# Editing an antibody Fv against a Cupriavidus DUF3077 protein

The target was a DUF3077 domain-containing protein from Cupriavidus: MTDIEHDDLFRRVGYYDFRAYTQRTSNGLNQGFVLVLHHMMLGTVQSVFRAGKPQAQSAIALAMALEKLQHLVAIAAEDDLPLGSGEQSI

The starting Fv, numbered sequentially along each chain, was: VH: QVQLVQSGAEVKKPGASVKVSCKASGYNIYEDYTNWMRQAPGQGLEWMGWINGEYRLAKYADKFQGRVTFTLDTSISTAYMELSRLRSDDTAVYYCARQDSDTFVIDYWGQGTLVTVSS VL: DVVMTQSPLSLPVTLGQPASISCRSSQSLLHSNGITYLHWYLQKPGQSPQLLIYKVSNRFSGVPDRFSGSGSGTDFTLKISRVEAEDVGVYYCMQQTANRATFGQGTKLEIK

Computed backbone of the complex, before any changes:
Amino acid sequence: MTDIEHDDLFRRVGYYDFRAYTQRTSNGLNQGFVLVLHHMMLGTVQSVFRAGKPQAQSAIALAMALEKLQHLVAIAAEDDLPLGSGEQSI
Amino acid sequence: QVQLVQSGAEVKKPGASVKVSCKASGYNIYEDYTNWMRQAPGQGLEWMGWINGEYRLAKYADKFQGRVTFTLDTSISTAYMELSRLRSDDTAVYYCARQDSDTFVIDYWGQGTLVTVSS
Amino acid sequence: DVVMTQSPLSLPVTLGQPASISCRSSQSLLHSNGITYLHWYLQKPGQSPQLLIYKVSNRFSGVPDRFSGSGSGTDFTLKISRVEAEDVGVYYCMQQTANRATFGQGTKLEIK
Repeated sequence: MTDIEHDDLFRRVGYYDFRAYTQRTSNGLNQGFVLVLHHMMLGTVQSVFRAGKPQAQSAIALAMALEKLQHLVAIAAEDDLPLGSGEQSI
Repeated sequence: QVQLVQSGAEVKKPGASVKVSCKASGYNIYEDYTNWMRQAPGQGLEWMGWINGEYRLAKYADKFQGRVTFTLDTSISTAYMELSRLRSDDTAVYYCARQDSDTFVIDYWGQGTLVTVSS
Repeated sequence: DVVMTQSPLSLPVTLGQPASISCRSSQSLLHSNGITYLHWYLQKPGQSPQLLIYKVSNRFSGVPDRFSGSGSGTDFTLKISRVEAEDVGVYYCMQQTANRATFGQGTKLEIK
């Protein structure tokens, strides 16, 4: 794993911000996440995506979050991500 | 156990549309991707695209853009692929497959649905 | 589009002998994240494709250790150390970009 700079954990593509991070679980493992902010004229919509399963090592959880961040960034470069809450018929 | 079960074989005339269903069990169809592939008789595999419920987005291979639509009904854990303006060279077995949202790998496939387009 | 080219397209093999299948991409599959999304599938006669090897060299669950994958950049190889009768079928490599995928033409493995 290469050194991860602060800028590597954050990306901006168009009107989207992406931030990879980890949080400690209740049983002492580490869960990776990607925070996505979509800045719109009347406000900002936010979603949080889990990345991988909880890991004993925080570095592994963060690497999983970074992989998901890069995937989402590539999607956002081609399409708008319609952010939302909960399960819906599409 | 991850399982994808597809609807039965279809026979269509040129110009019609077909809608293939793919019922998932053993995983959350909303969070993972559902990919669609096809295989014409005696030919190789061809990727058609994917849909993801969490991102509320579908992507289509350029060849199928404008003729194919993917939809998802998470309440019954079912994905759908609809191909319109059918031609004889759309005769193929159509597959759905899960792409794991954690590893991004397409790992489990449905049994396939034969669609025959003939006059 | 990334074009995937397999070689050979037909592979007759004697039982118990090794087999090797090549897959070449039209552009490097090395991504900035250090991960190469190159996978191998087997389609046995009359069956759906099944995953064998993912991300170049990782065996999927239940895949025998006689299967191995290697390669980097544009050149990738699937090896079978000792071919068994159950290995008959068509082998496909597949690459993924972030949003798209492309299959090779397939390699038909047969017992001679």

All structures and binding changes described here were computed predictions, not measurements.

## Heavy-chain Asp102Phe

Our calculations indicated that Asp102Phe in CDR-H3 disfavored complex formation. The aspartate had hydrogen-bonded to the backbone of target Gly52 and formed a salt bridge with Lys53. Phenylalanine lay against both residues but could make neither polar interaction, which probably explained the loss.

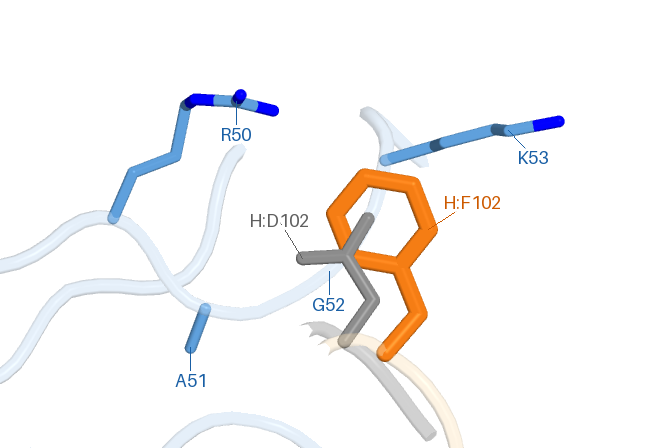
Heavy-chain Asp102Phe near target Gly52 and Lys53, with the old side chain gray, the new one orange and target residues blue. In every panel, a dashed line is a polar contact in that particular model; some don't hold up in repeat predictions, and the text doesn't count them.

## Heavy-chain Lys59Arg

Given Lys59Arg in CDR-H2, the binder was expected to bind about as before. Arginine preserved the salt bridges to target Glu78 and Asp79, suggesting that either positive side chain suited this acidic pair. Elsewhere, heavy-chain Arg56 gained a hydrogen bond to the backbone of target Pro82, while heavy-chain Glu31 lost its bridge to target Arg50. Lysine stayed.

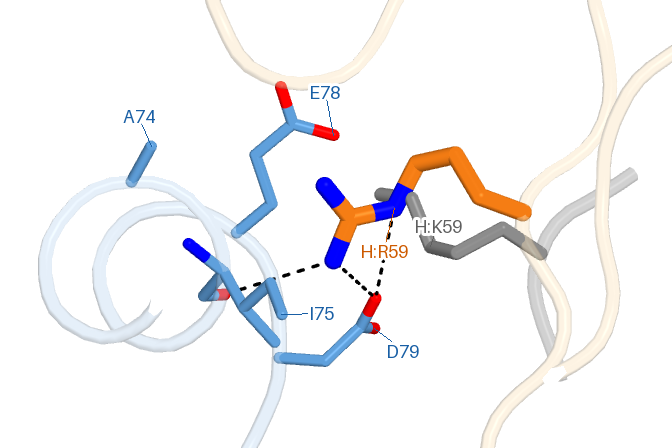
Heavy-chain Lys59Arg beside target Glu78 and Asp79.

## Heavy-chain Tyr33Asn

Applied to the running best, Tyr33Asn in CDR-H1 was predicted to be roughly binding-neutral. The tyrosine had only grazed target His71 and Ile75, so little seemed to be lost when asparagine made no lasting contact. Heavy-chain Asp102 also lost its hydrogen bond to target Gly52. The edit was not kept.

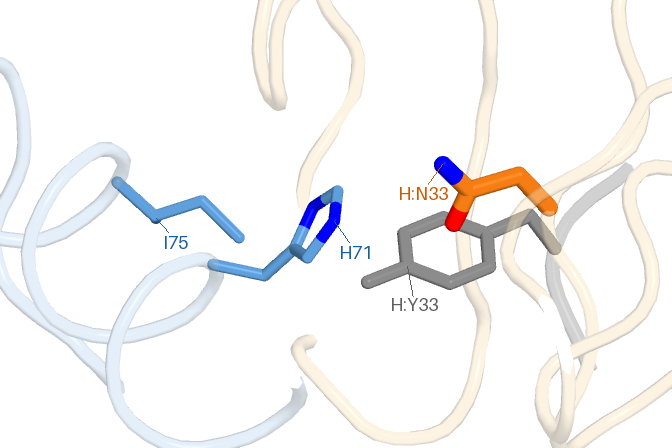
Heavy-chain Tyr33Asn with target His71 and Ile75.

## Light-chain Ile35Val

The calculations indicated that Ile35Val in CDR-L1 was about neutral toward complex formation. Isoleucine had rested against target Glu67, which the shorter valine scarcely reached. That packing apparently mattered little, and the starting design remained the running best.

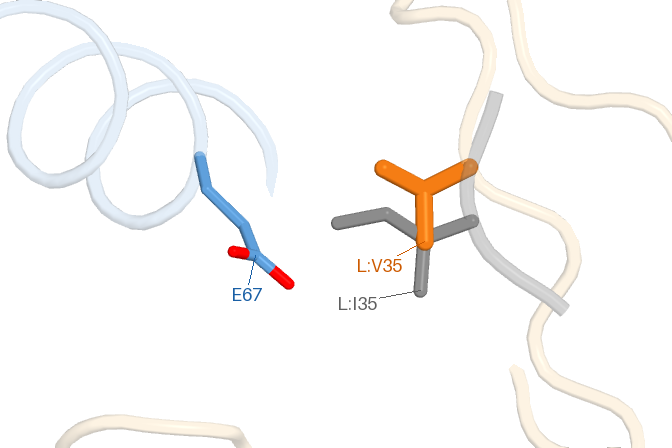
Light-chain Ile35Val beside target Glu67.

## Heavy-chain Tyr55Leu

With Tyr55Leu in CDR-H2, the binder was predicted to bind better, and this variant became the running best. Tyrosine had sat against a hydrophobic patch formed by target Phe49, Leu72 and Ile75. Leucine brushed these more lightly, along with target Leu81 and Pro82. A smaller, wholly nonpolar side chain may have fitted more comfortably, although the lighter contacts did not themselves explain the gain.

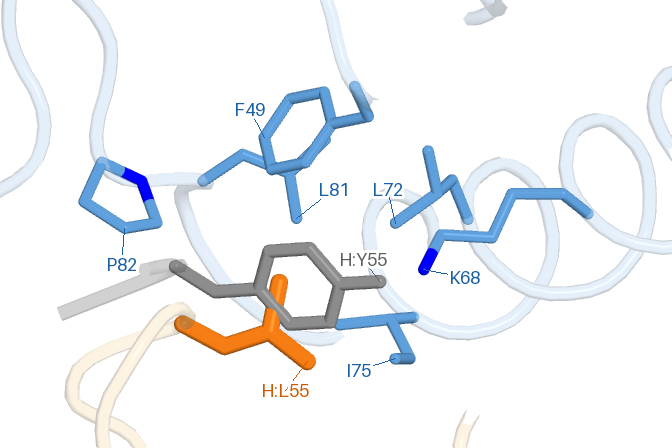
Heavy-chain Tyr55Leu among target Phe49, Leu72, Ile75, Leu81 and Pro82.

## Light-chain His31Ser, Asn33Leu and Arg100His

Applied together, His31Ser and Asn33Leu in CDR-L1 and Arg100His in CDR-L3 favored predicted binding, and all were carried forward. Light-chain Leu33 exchanged the asparagine's hydrogen bonds to target Gln70 for packing that spanned target Leu66 and Gln70. The serine gave up a faint contact with target Gln70, and the new histidine lost the arginine's salt bridge to target Glu78. Light-chain Ala98 also settled against target Ile75.

Added nonpolar contact along the target helix plausibly outweighed the polar losses, but no edit could be credited alone.

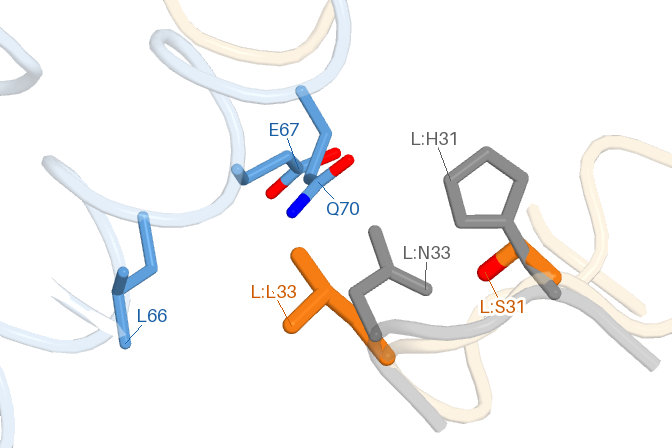
Light-chain Asn33Leu and His31Ser near target Leu66, Glu67 and Gln70.

## Light-chain Leu33Ile

In our calculations, Leu33Ile made little difference to complex formation. Isoleucine kept the contact with target Gln70 but leaned on Glu67 in place of Leu66, and light-chain Ala98 came away from target Ile75. Either aliphatic shape seemed acceptable here, and leucine was retained.

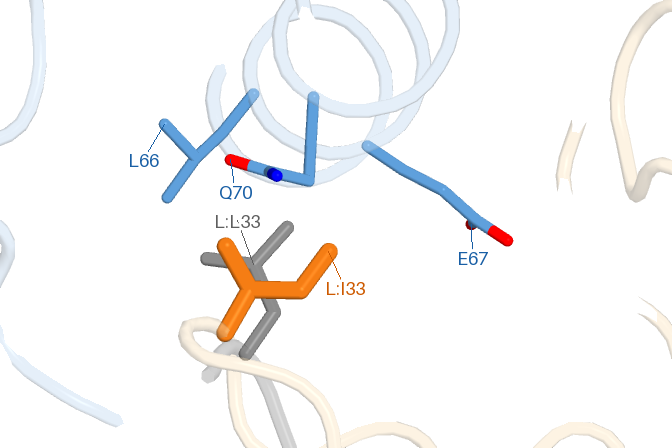
Light-chain Leu33Ile with target Leu66, Glu67 and Gln70.

## Light-chain Gln96Ile

Given Gln96Ile in CDR-L3, the binder was expected to bind better, and the edit joined the running best. Neither side chain made a persistent contact with the target, and the only change elsewhere was that heavy-chain Tyr33 stopped resting against target His71. The contacts did not explain the gain, though an indirect effect on loop shape was possible.

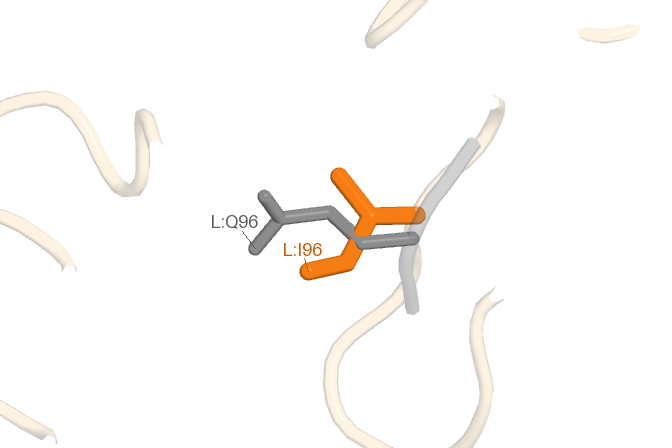
Light-chain Gln96Ile, with no target residue near enough to be drawn.

## Heavy-chain Phe104Asn

Applied to the running best, Phe104Asn in CDR-H3 strongly disfavored modelled binding. The ring had covered target Glu67, Lys68 and His71 on neighboring turns of the helix. Asparagine reached only the histidine, to which it hydrogen-bonded, and heavy-chain Tyr33 regained contact with that same residue. These additions apparently could not replace the broad surface that the ring had buried.

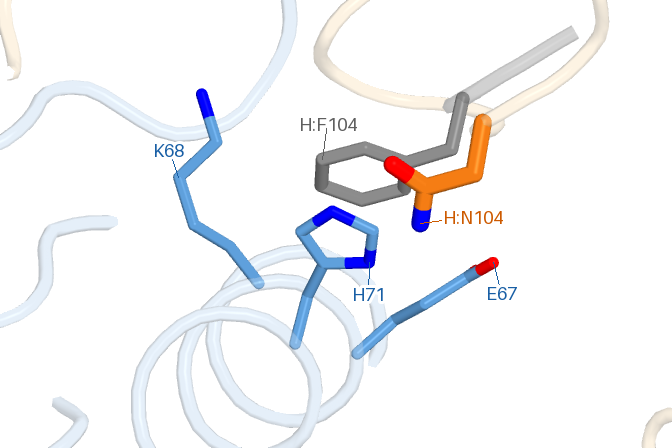
Heavy-chain Phe104Asn against target Glu67, Lys68 and His71.

## Light-chain Ser31His, Leu33Asn and Ile96Met

Our calculations indicated that Ser31His, Leu33Asn and Ile96Met together greatly disfavored complex formation. The restored histidine and asparagine both touched target Gln70, but the leucine's reach to target Leu66 and Glu67 was gone. Methionine, like isoleucine, stayed clear of the target.

Packing also lapsed elsewhere, at target His71, Leu72 and Asp79, although heavy-chain Tyr33 met the histidine again and CDR-L3 gained hydrogen bonds to target His71 and Glu78. Trading packing for polar contacts may have been costly, but the loss of light-chain Ile96 could also have contributed.

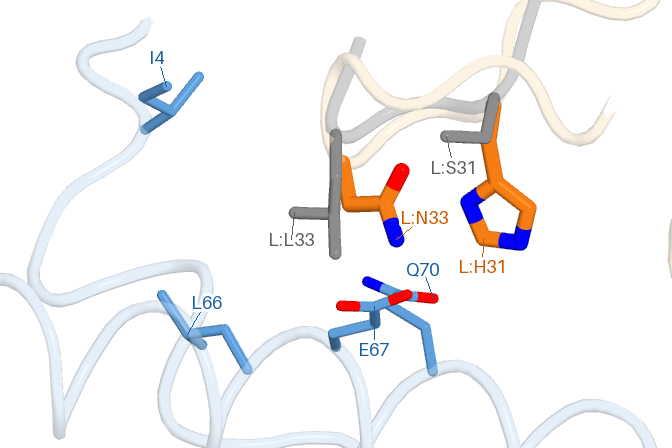
Light-chain Leu33Asn and Ser31His near target Leu66, Glu67 and Gln70.

## Heavy-chain Leu57Pro

With Leu57Pro in CDR-H2, the binder was predicted to bind far worse. Leucine had lain against target Asp79, whereas proline only skimmed target Pro82; heavy-chain Tyr33 again met target His71. Proline restricts the backbone and lacks an amide hydrogen, so it may also have distorted a loop that supplied several other contacts.

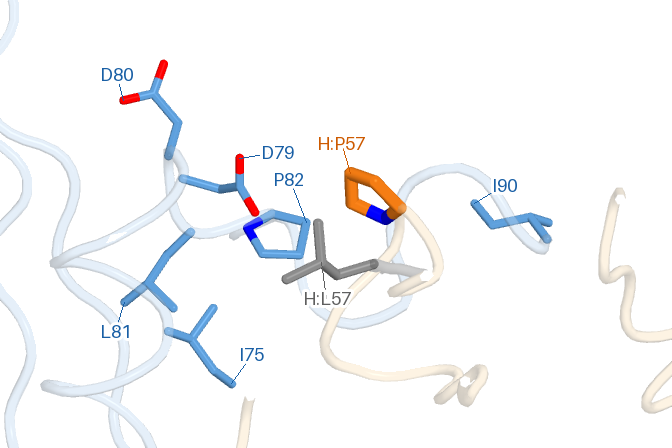
Heavy-chain Leu57Pro near target Asp79 and Pro82.

## Light-chain Ala98Ile

Introduced into the running best, Ala98Ile in CDR-L3 sharply disfavored predicted binding. Alanine had fitted against target His71 and Ile75, while isoleucine met Ala74 and Ile75. Light-chain Asn99 lost its hydrogen bond to the backbone of target Ala74, and heavy-chain Trp50 and Leu55 parted from target Ile75 and Leu72, respectively.

New contacts from heavy-chain Asp102 to target Lys68 and from light-chain Tyr37 to target His71 did not compensate. The extra bulk probably wedged apart a closely fitted region.

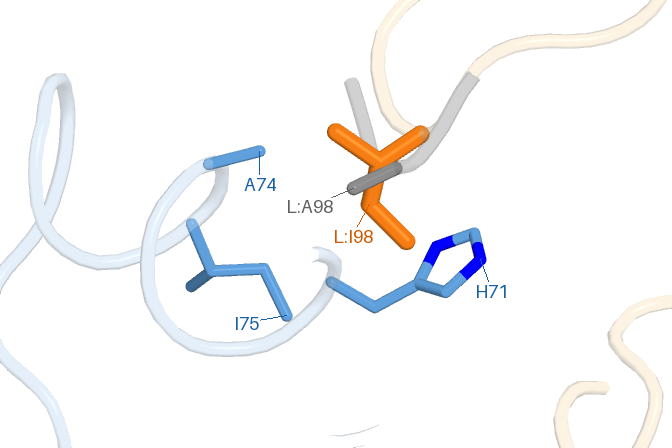
Light-chain Ala98Ile beside target His71, Ala74 and Ile75.

## Light-chain Ile35Leu

The calculations found Ile35Leu essentially neutral toward complex formation. Leucine rested against target Glu67 as isoleucine had. Together with the valine variant, this suggested that the exact aliphatic shape was unimportant, and isoleucine stayed.

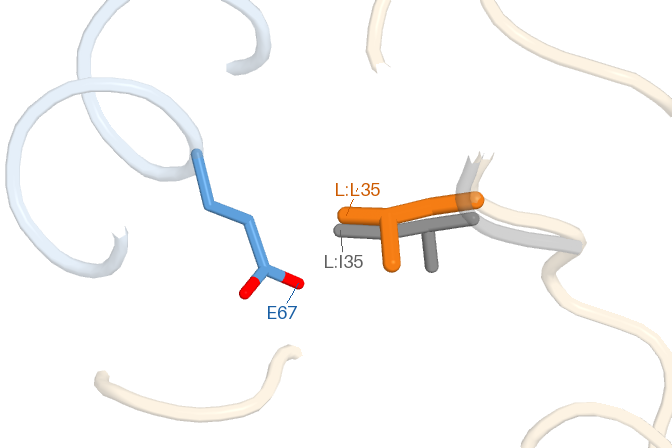
Light-chain Ile35Leu next to target Glu67.

## Heavy-chain Trp50Ile

Given Trp50Ile in CDR-H2, the binder was expected to bind worse. The indole had reached target Ile75, but isoleucine made no stable contact with the target. Heavy-chain Tyr33 picked up target His71, yet leaving the hydrophobic Ile75 less covered was likely the larger effect.

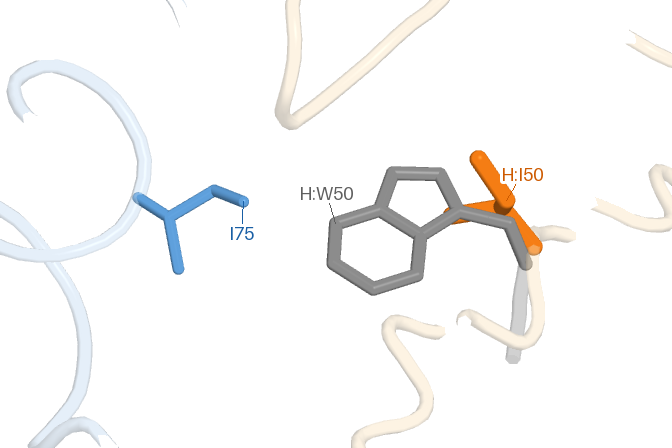
Heavy-chain Trp50Ile with target Ile75.

## Heavy-chain Ala58Leu and Lys59His, light-chain Leu33Lys

Applied together, heavy-chain Ala58Leu and Lys59His and light-chain Leu33Lys heavily disfavored computed binding. The histidine lost the salt bridges to target Glu78 and Asp79, and the new leucine made only glancing contacts with target Asp79, Ser89 and Ile90. Light-chain Lys33 left target Glu67 but still touched Leu66 and Gln70 and formed a bridge to Asp8, while heavy-chain Asp102 gained one to target Lys68. Losing the grip on the acidic pair was a plausible cause, though this variant did not isolate it.

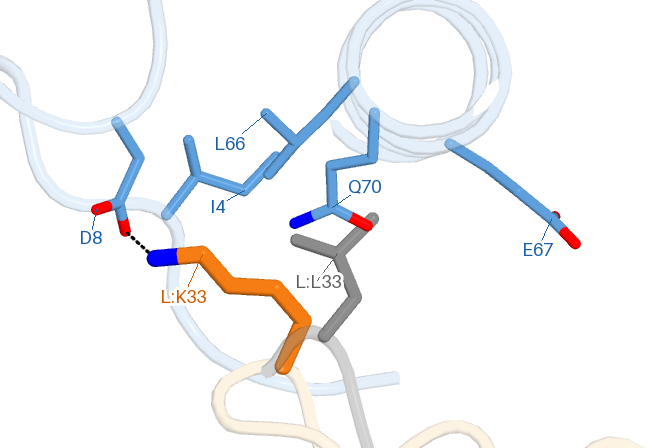
Light-chain Leu33Lys among target Asp8, Leu66, Glu67 and Gln70.

## Heavy-chain Tyr30His, Arg56Tyr and Lys59Gln

Our calculations indicated that Tyr30His, Arg56Tyr and Lys59Gln together strongly disfavored complex formation. The histidine in CDR-H1 added only a faint touch on target Gln88. The new tyrosine spread across target Pro82, Gly86, Glu87 and Gln88, but lacked the arginine's hydrogen bonds to the backbone of target Pro82 and Ser85. Glutamine replaced the lysine's salt bridges with a hydrogen bond to target Asp79.

Light-chain Asn99 also lost its hydrogen bond to target Glu78, while heavy-chain Asp102 paired with target Lys68. Removing positive charge near the target's acidic stretch probably hurt, but the edits' separate shares were unknown.

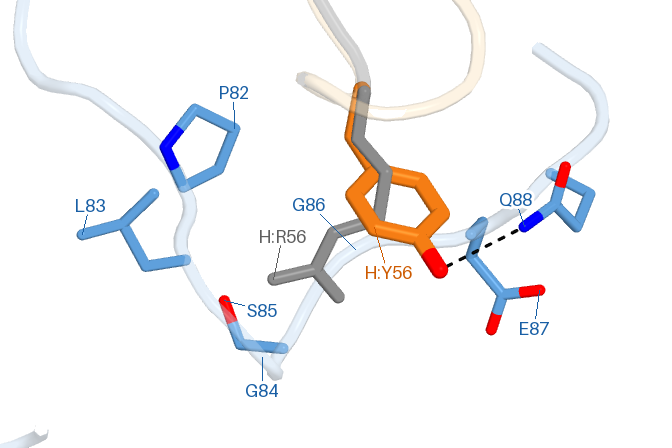
Heavy-chain Arg56Tyr along the target segment from Pro82 to Gln88.

## Light-chain Ile35Asp

With Ile35Asp, the binder was predicted to bind worse. Where isoleucine had leaned on target Glu67, aspartate placed a second negative charge. Because the small valine had been tolerated, repulsion was a likelier explanation than lost bulk.

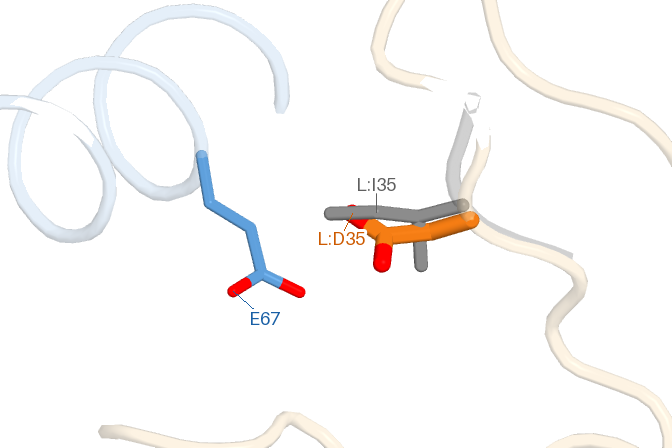
Light-chain Ile35Asp facing target Glu67.

## The final design and what this target wants

The overall best carried heavy-chain Tyr55Leu and light-chain His31Ser, Asn33Leu, Gln96Ile and Arg100His. It was predicted to bind far better than the start, and its interface was modelled with confidence.

Its sequence was: VH: QVQLVQSGAEVKKPGASVKVSCKASGYNIYEDYTNWMRQAPGQGLEWMGWINGELRLAKYADKFQGRVTFTLDTSISTAYMELSRLRSDDTAVYYCARQDSDTFVIDYWGQGTLVTVSS VL: DVVMTQSPLSLPVTLGQPASISCRSSQSLLSSLGITYLHWYLQKPGQSPQLLIYKVSNRFSGVPDRFSGSGSGTDFTLKISRVEAEDVGVYYCMQITANHATFGQGTKLEIK

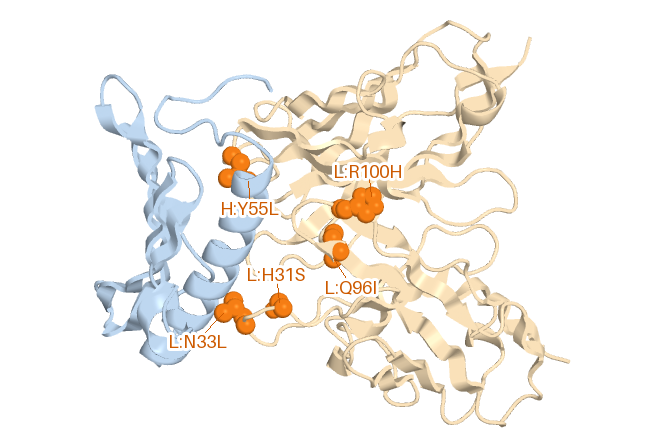
The final complex, with the target pale blue, the binder pale orange and side chains that differ from the start as orange spheres.

The predictions favored close nonpolar packing along the target helix from Leu66 to Glu78. That meant large aromatics at heavy-chain Phe104 and Trp50, leucine over tyrosine at heavy-chain position 55, and a small side chain at light-chain Ala98. Aliphatic residues suited light-chain positions 33 and 35, with some freedom of shape, and isoleucine was preferred to glutamine at light-chain position 96 despite making no direct contact.

Around that core, the predictions favored matched polar groups: lysine or arginine at heavy-chain position 59 for target Glu78 and Asp79, and heavy-chain Asp102 for the backbone of target Gly52. Heavy-chain Arg56 bonded to the target's backbone too, but was never edited alone. Light-chain Tyr37 and Lys55 engaged target Glu67, and light-chain Asn99 held target Ala74 and Glu78, though none of these was varied.

The changes to avoid, by these predictions, were shrinking the two aromatic anchors, adding bulk at light-chain position 98, putting proline at heavy-chain position 57 or phenylalanine at 102, placing an acid beside target Glu67 and, less certainly, stripping positive charge from CDR-H2.